Engineer: The target is an Asp23/Gls24 family envelope stress response protein from Erysipelotrichaceae, possibly just one domain of it.

Target sequence: MAQDYVVLNEKNENGLIAINKTVFKSIAEISIDDIENAIRVPQARFTKPLTVKVDDNQLHITADIKVKYGANVAATCELVQNKIYENIVFMTGFKPADVTVNVIDFEI

Starting design, an 88-residue minibinder: KQFTLVFRFFNPNGRDFDEIDELILDAIASFEDFIEDDDSAKVYFERGEEDDDLYIEIYIAIDVDDDDDDERFALEILASILRYLRAQ

The two are predicted to dock like this:
């Protein structure tokens, strides 16, 4: 079932917390900026470099990035993937089901 | 231009909205120093209902001029409010 938010699975006597998809998109954006050799792709009319999907309370993130010319592509992708995952867990407590990083171009 | 983060606190246990408002205001007050003197950052909430579940929706809005520091600031506020609410 597609959703616009995730619900935290923690017991809370005061209520339930649901976090909007846009929060995860924002966390992913700043996470990419933390990786020296990774470059954010600007969002445009027909270009969505960051996709956040929630289905059955499962969070799926796909990030399309550029990599600096000469950098190790596999290492950079792994750093980006780890940073996104770690920041989401740290800031929200929710564990993504998957984080996928694609390299779409290189920057000179 | 305004950067906005949103999350919901659902009231499935039937607590009085005034009690929930107080909890949200207490969470916001923890970070008053971050927003007290800055008109570009606002935290506010609205009441709602979805499928017989009452909720409060919290908005963290900050005026950005393409500065990553502003987005990080908003996320720090969000993370702190969430941490407070999760601990209650």
């Amino acid at each position: 079932m597609a959703q616009d938010y995730v619900v935290l699975n923690e017991k809370n006597e005061n209520g339930l917390i649901a976090i909007n998809k846009t929060v995860f998109k924002s966390i992913a954006e700043i996470s990419i900026d933390d990786i020296e050799n990774a470059i954010r792709v600007p969002q445009a009319r027909f270009t969505k470099p960051l996709t956040v999907k929630v289905d059955d309370n499962q969070l799926h993130i796909t990030a399309d990035i550029k990599v600096k010319y000469g950098a190790n592509v596999a290492a950079t992708c792994e750093l980006v993937q780890n940073k996104i995952y770690e920041n989401i867990v740290f800031m929200t407590g929710f564990k993504p089901a998957d984080v996928t990083v694609n390299v779409i171009d290189f920057e000179i | 231009k305004q950067f906005t983060l949103v999350f919901r606190f659902f009231n499935p246990n039937g607590r009085d909205f005034d009690e929930i408002d107080e909890l949200i205001l207490d969470a916001i007050a923890s970070f008053e120093d971050f927003i007290e003197d800055d008109d570009s950052a606002k935290v506010y909430f609205e009441r709602g209902e979805e499928d017989d579940d009452l909720y409060i929706e919290i908005y963290i809005a900050i005026d950005v001029d393409d500065d990553d520091d502003d987005e990080r600031f908003a996320l720090e506020i969000l993370a702190s409010i969430l941490r407070y609410l999760r601990a209650q």

How does the binder sit?

Analyst: Every structure and outcome here reflects a computer prediction, with no laboratory measurement behind it. The binder's first strand lies along target residues N14 to I17. Its second helix sets L75, L78, A79 and L82 against a largely hydrophobic target surface that includes I19, V23, I27, I30 and M91. Binder R72 and R86 form salt bridges with target D34 and E10.

Engineer: We build each step on the best design so far, the template. Could R to Y at position 72 weaken the interaction?

Analyst: Yes, it is predicted to weaken it, so the template stays. On the second helix, arginine bridges to target D34 and hydrogen-bonds to the I30 backbone. Tyrosine only rests against I30. Losing those polar links may be the cost in this template, despite new contacts elsewhere.

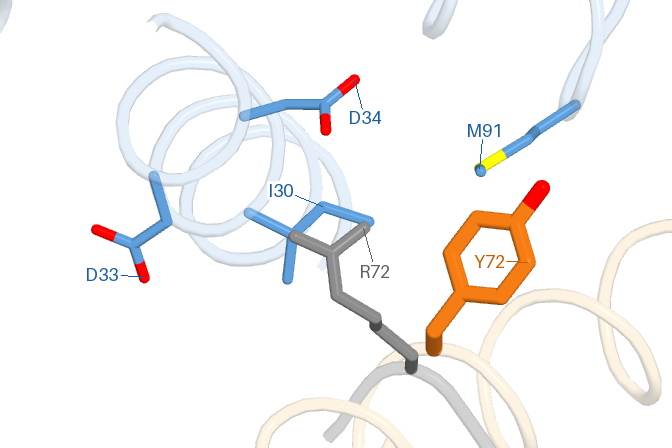
R to Y at position 72 near target I30, D33, D34 and M91, with the old side chain gray, the new one orange and target residues blue. Here and below, any dashes link polar atoms that lie close in one sampled model; the discussion ignores those that don't recur across predictions.

Engineer: Predict the consequence of L to F at position 78.

Analyst: Probably no change in engagement, and leucine stays. This helix position touches target V23. The larger ring also reaches target I19, but binder L82 loses its own contact there, which suggests a trade with no net gain.

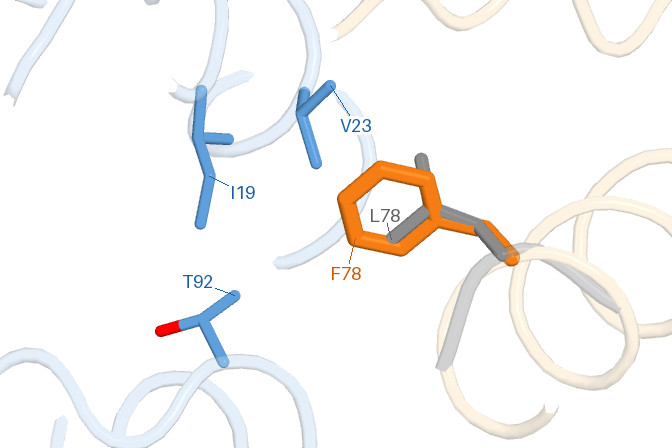
L to F at position 78, with target I19, V23 and T92.

Engineer: Does V to T at position 6 weaken or strengthen the association?

Analyst: It is predicted to strengthen it, and T6 enters the template. On the first strand, valine only grazes target I19. Threonine lies against target N20, with a hydrogen bond between their backbones, while binder R8 and E57 gain hydrogen bonds to target Y5. Valine has the same backbone groups, so I infer that the similarly shaped but polar side chain lets the strand settle beside N20.

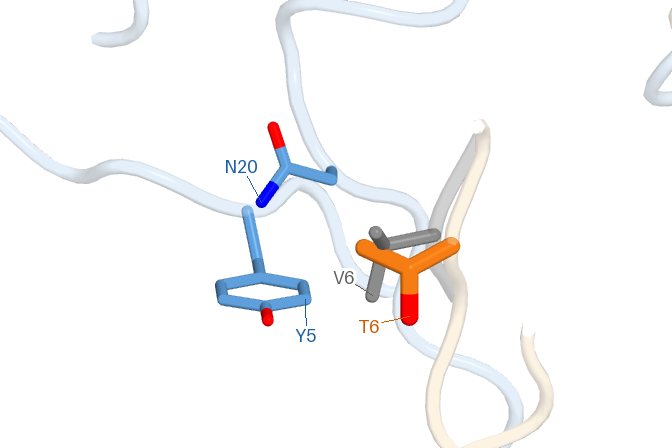
V to T at position 6, with target Y5 and N20.

Engineer: If the template acquires E to Q at position 57, which way would binding move?

Analyst: Probably nowhere, so glutamate stays. From the third strand it hydrogen-bonds to target Y5. Glutamine makes no lasting contact, and binder R8 also leaves Y5. Those links appear dispensable here.

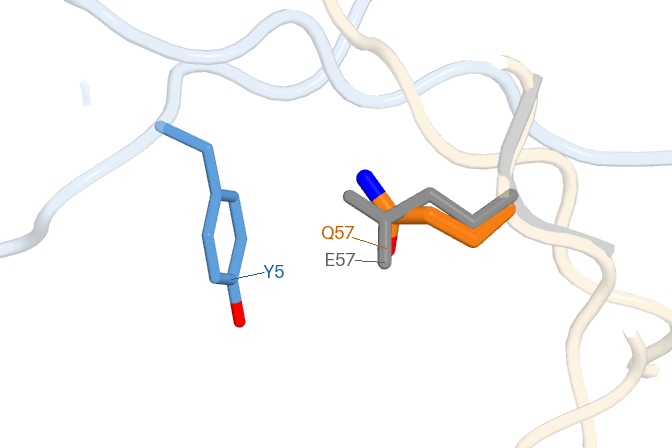
E to Q at position 57, with target Y5.

Engineer: Could D to E at position 68 weaken the interaction?

Analyst: Unlikely; it should stay similar, and we keep aspartate. This loop residue pairs with target R40 while sitting near the negative D33. The longer glutamate touches D33 and gives up the salt bridge, which evidently matters little to the prediction.

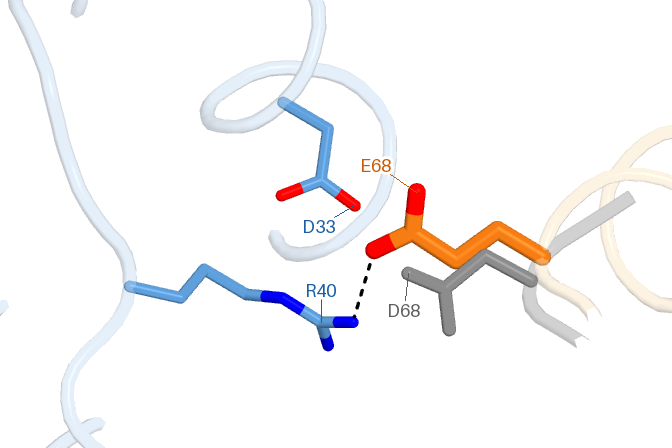
D to E at position 68, with target D33 and R40.

Engineer: What do you predict for R to V at position 83?

Analyst: Probably weaker engagement, so arginine remains. It reaches from the second helix to hydrogen-bond with the backbone of target F90. Valine is short, has no side-chain donor and loses touch with the target. It also favors helices less, so either effect could contribute.

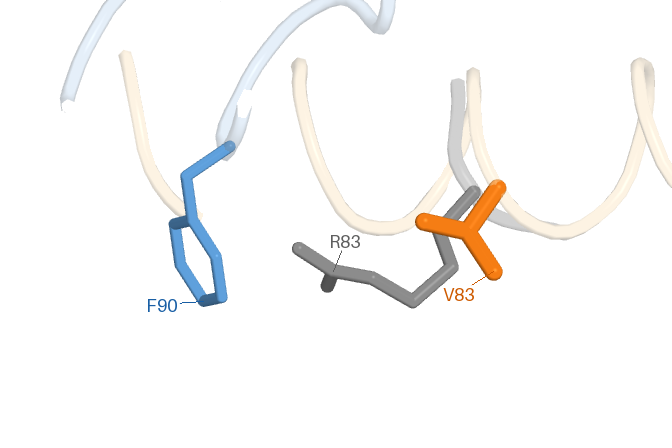
R to V at position 83, with target F90.

Engineer: Does T to S at position 6 weaken or strengthen the association?

Analyst: Neither, in the prediction, and threonine stays. Serine preserves the backbone bond to target N20 and replaces threonine's snug contact with a further hydrogen bond. A small hydroxyl-bearing residue seems to suit this site, with or without the methyl group.

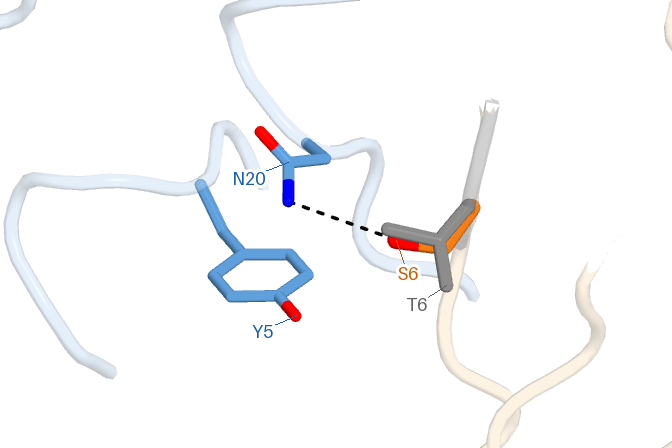
T to S at position 6, with target Y5 and N20.

Engineer: Suppose the template takes R to I at position 86. Where does binding go?

Analyst: Downward, most likely, so the mutation is dropped. Near the end of the second helix, arginine leans on target L8. Isoleucine touches both L8 and E10, but offers that acid no complementary charge. Binder R8 and E57 also let go of target Y5, though the step at position 57 suggests this alone is insufficient explanation.

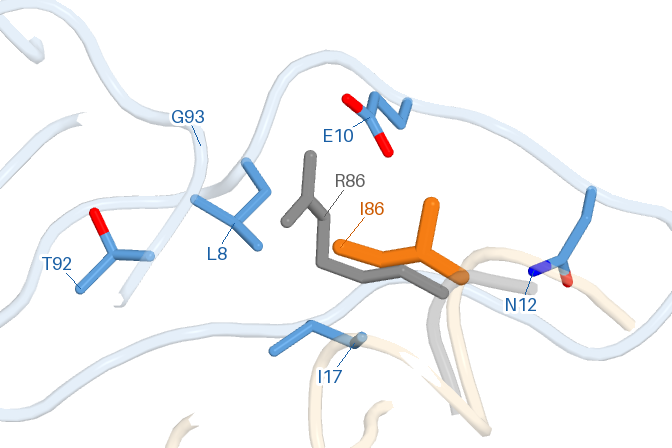
R to I at position 86, with target L8, E10, N12, I17, T92 and G93.

Engineer: Could E to K at position 57 weaken the interaction?

Analyst: Yes, the predicted loss is large, and glutamate stays. Lysine loses the bond to target Y5, but so does the harmless glutamine. This time binder T6 also separates from target N20, and binder L5 from target V23. I suspect the positive charge unsettles the first strand, perhaps by repelling binder R8.

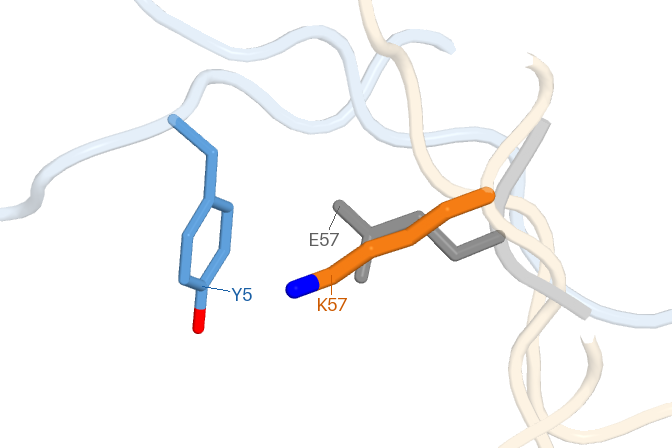
E to K at position 57, with target Y5.

Engineer: Predict the effect of F to L at position 10.

Analyst: Probably stronger engagement, and L10 joins T6 in the template. Both residues bond backbone to backbone with target L16 and touch A18. Leucine adds side-chain contact with L16. The smaller, branched group may fit better against this target strand, even though binder P12 and Q88 lose contacts.

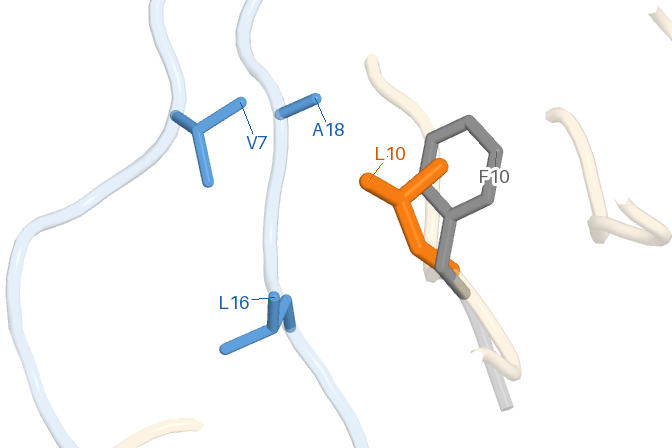
F to L at position 10, with target V7, L16 and A18.

Engineer: Does A to V at position 79 weaken or strengthen the association?

Analyst: It is expected to weaken it, so alanine stays. Either residue meets target M91, but with valine, binder L82 loses target T92. The extra bulk plausibly props the second helix away from a close fit.

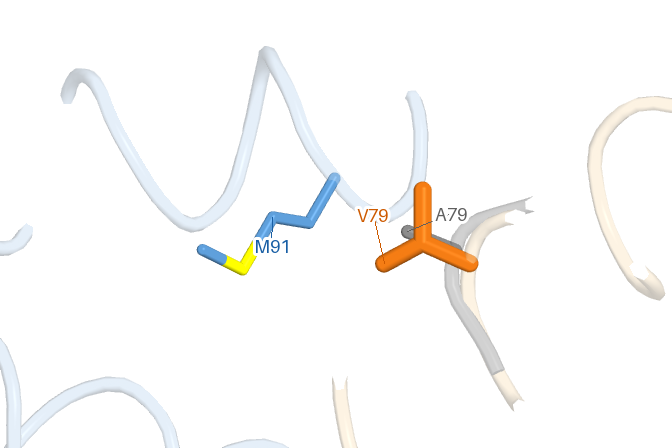
A to V at position 79, with target M91.

Engineer: With R to M at position 15 in the template, which way would binding move?

Analyst: Most likely down, and we keep arginine. In this loop it both touches and hydrogen-bonds to target N14. Methionine keeps only the touch, and binder T6 loses its backbone bond to target N20. A polar tip seems useful for holding this edge.

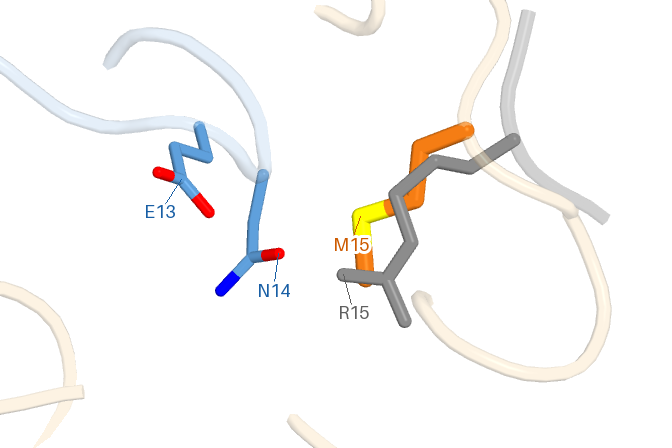
R to M at position 15, with target E13 and N14.

Engineer: Could N to E at position 11 weaken the interaction?

Analyst: Yes, it likely does, so asparagine remains. Neither residue keeps a contact with the target, leaving no direct explanation. Binder T6 loosens against target N20 and binder R8 leaves target Y5, so a change in this loop may disturb the preceding strand.

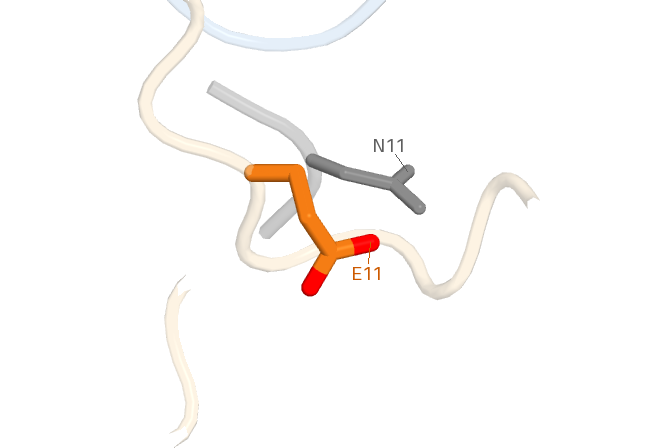
N to E at position 11, with no target residue near enough to draw.

Engineer: Predict what F to V at position 7 does to engagement.

Analyst: Probably much weaker engagement, and phenylalanine stays. Its ring extends from the first strand to target I19, whereas valine merely brushes I17 and A18. Binder L82 also loses target I17, and binder T6 loosens against target N20. The ring probably fills hydrophobic space that supports both strand and helix.

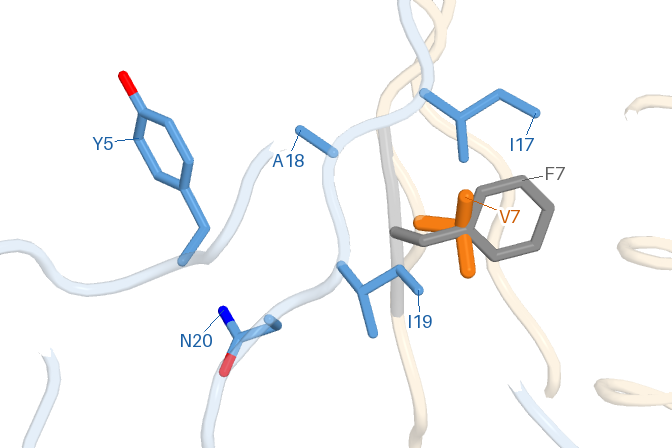
F to V at position 7, with target Y5, I17, A18, I19 and N20.

Engineer: Does E to F at position 71 weaken or strengthen the association?

Analyst: It weakens it in the prediction, so glutamate is retained. That helix residue sits near target E29, another negative charge. Phenylalanine removes the repulsion and contacts target S26, E29 and I30. However, binder T6 detaches from target N20, so the local gain may come at the expense of strand pairing.

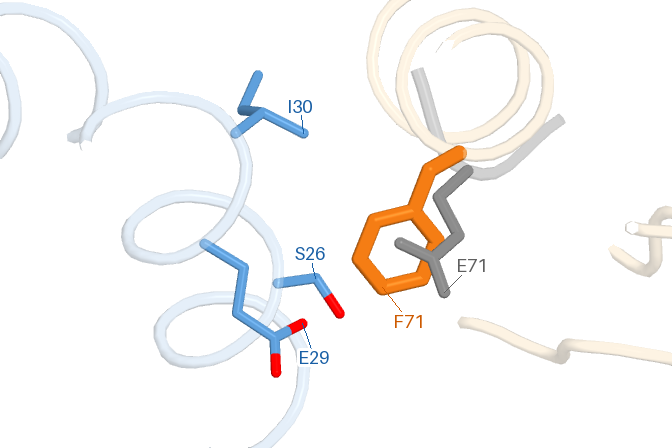
E to F at position 71, with target S26, E29 and I30.

Engineer: If the template acquires R to K at position 86, where would binding go?

Analyst: Downward, most likely, and arginine stays. In this template it touches target L8 and forms a salt bridge with E10. Lysine instead meets target I17 and bonds to the T92 backbone. Since isoleucine also fares worse, the site seems to favor arginine's reach and broad charged tip, beyond charge alone.

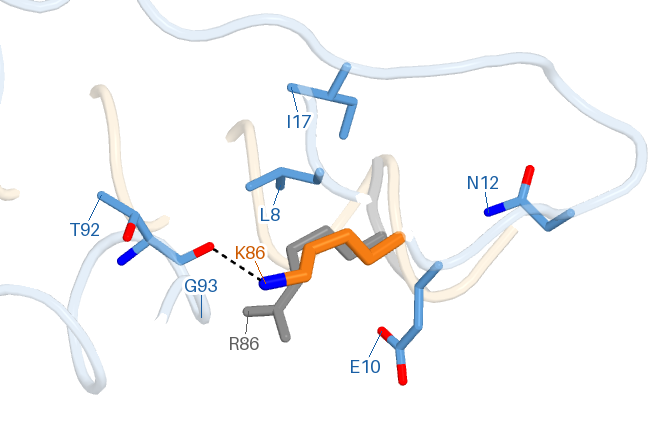
R to K at position 86, with target L8, E10, N12, I17, T92 and G93.

Engineer: Could R to Y at position 72 weaken the interaction now that the template has T6 and L10?

Analyst: Unlikely; it should stay similar, and arginine is kept. Tyrosine again touches target I30 while losing the backbone bond and the D34 salt bridge. The same local losses now come without a predicted penalty. Perhaps the improved strand compensates, but these contacts cannot settle that.

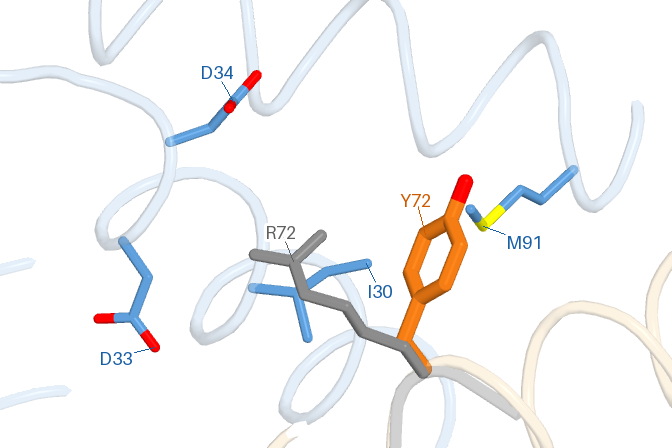
R to Y at position 72 in the updated template, with target I30, D33, D34 and M91.

Engineer: Predict the consequence of L to K at position 5.

Analyst: Probably far weaker engagement, so leucine remains. It rests against target V23 from the first strand. Lysine keeps that contact and adds a hydrogen bond to target S26, but binder T6 comes away from target N20. A charge beside this hydrophobic patch plausibly disrupts the strand pairing.

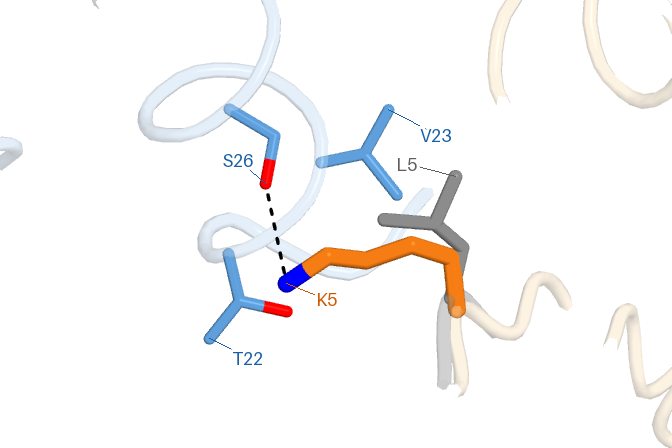
L to K at position 5, with target T22, V23 and S26.

Engineer: Which design is best overall?

Analyst: The one carrying V to T at position 6 and F to L at position 10. It is predicted to bind far better than the start, with a confidently modelled interface.

Final sequence: KQFTLTFRFLNPNGRDFDEIDELILDAIASFEDFIEDDDSAKVYFERGEEDDDLYIEIYIAIDVDDDDDDERFALEILASILRYLRAQ

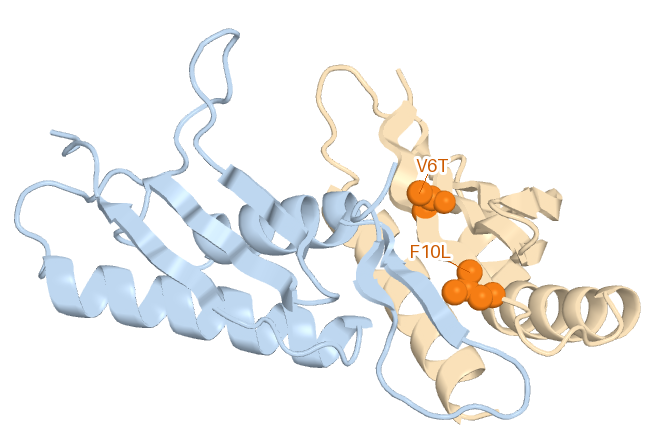
The final complex, with the target pale blue, the binder pale orange and the side chains that differ from the start as orange spheres.

Engineer: What does this target want from a binder?

Analyst: The predictions favor a strand whose backbone pairs with target L16, A18 and N20 through binder positions 10, 8 and 6. They prefer threonine or serine at 6, leucine over phenylalanine at 10, a large hydrophobic side chain at 7 and leucine over lysine at 5. Alongside, a helix covers the hydrophobic surface with L75, L82, leucine or phenylalanine at 78 and a small alanine at 79. Arginine is favored at 15, 83 and 86, while its value at 72 depends on the template.

They disfavor lysine at 5 or 57, glutamate at 11, phenylalanine at 71, shrinking 7 and enlarging 79. Above all, they argue against adding a local contact at the cost of the strand pairing.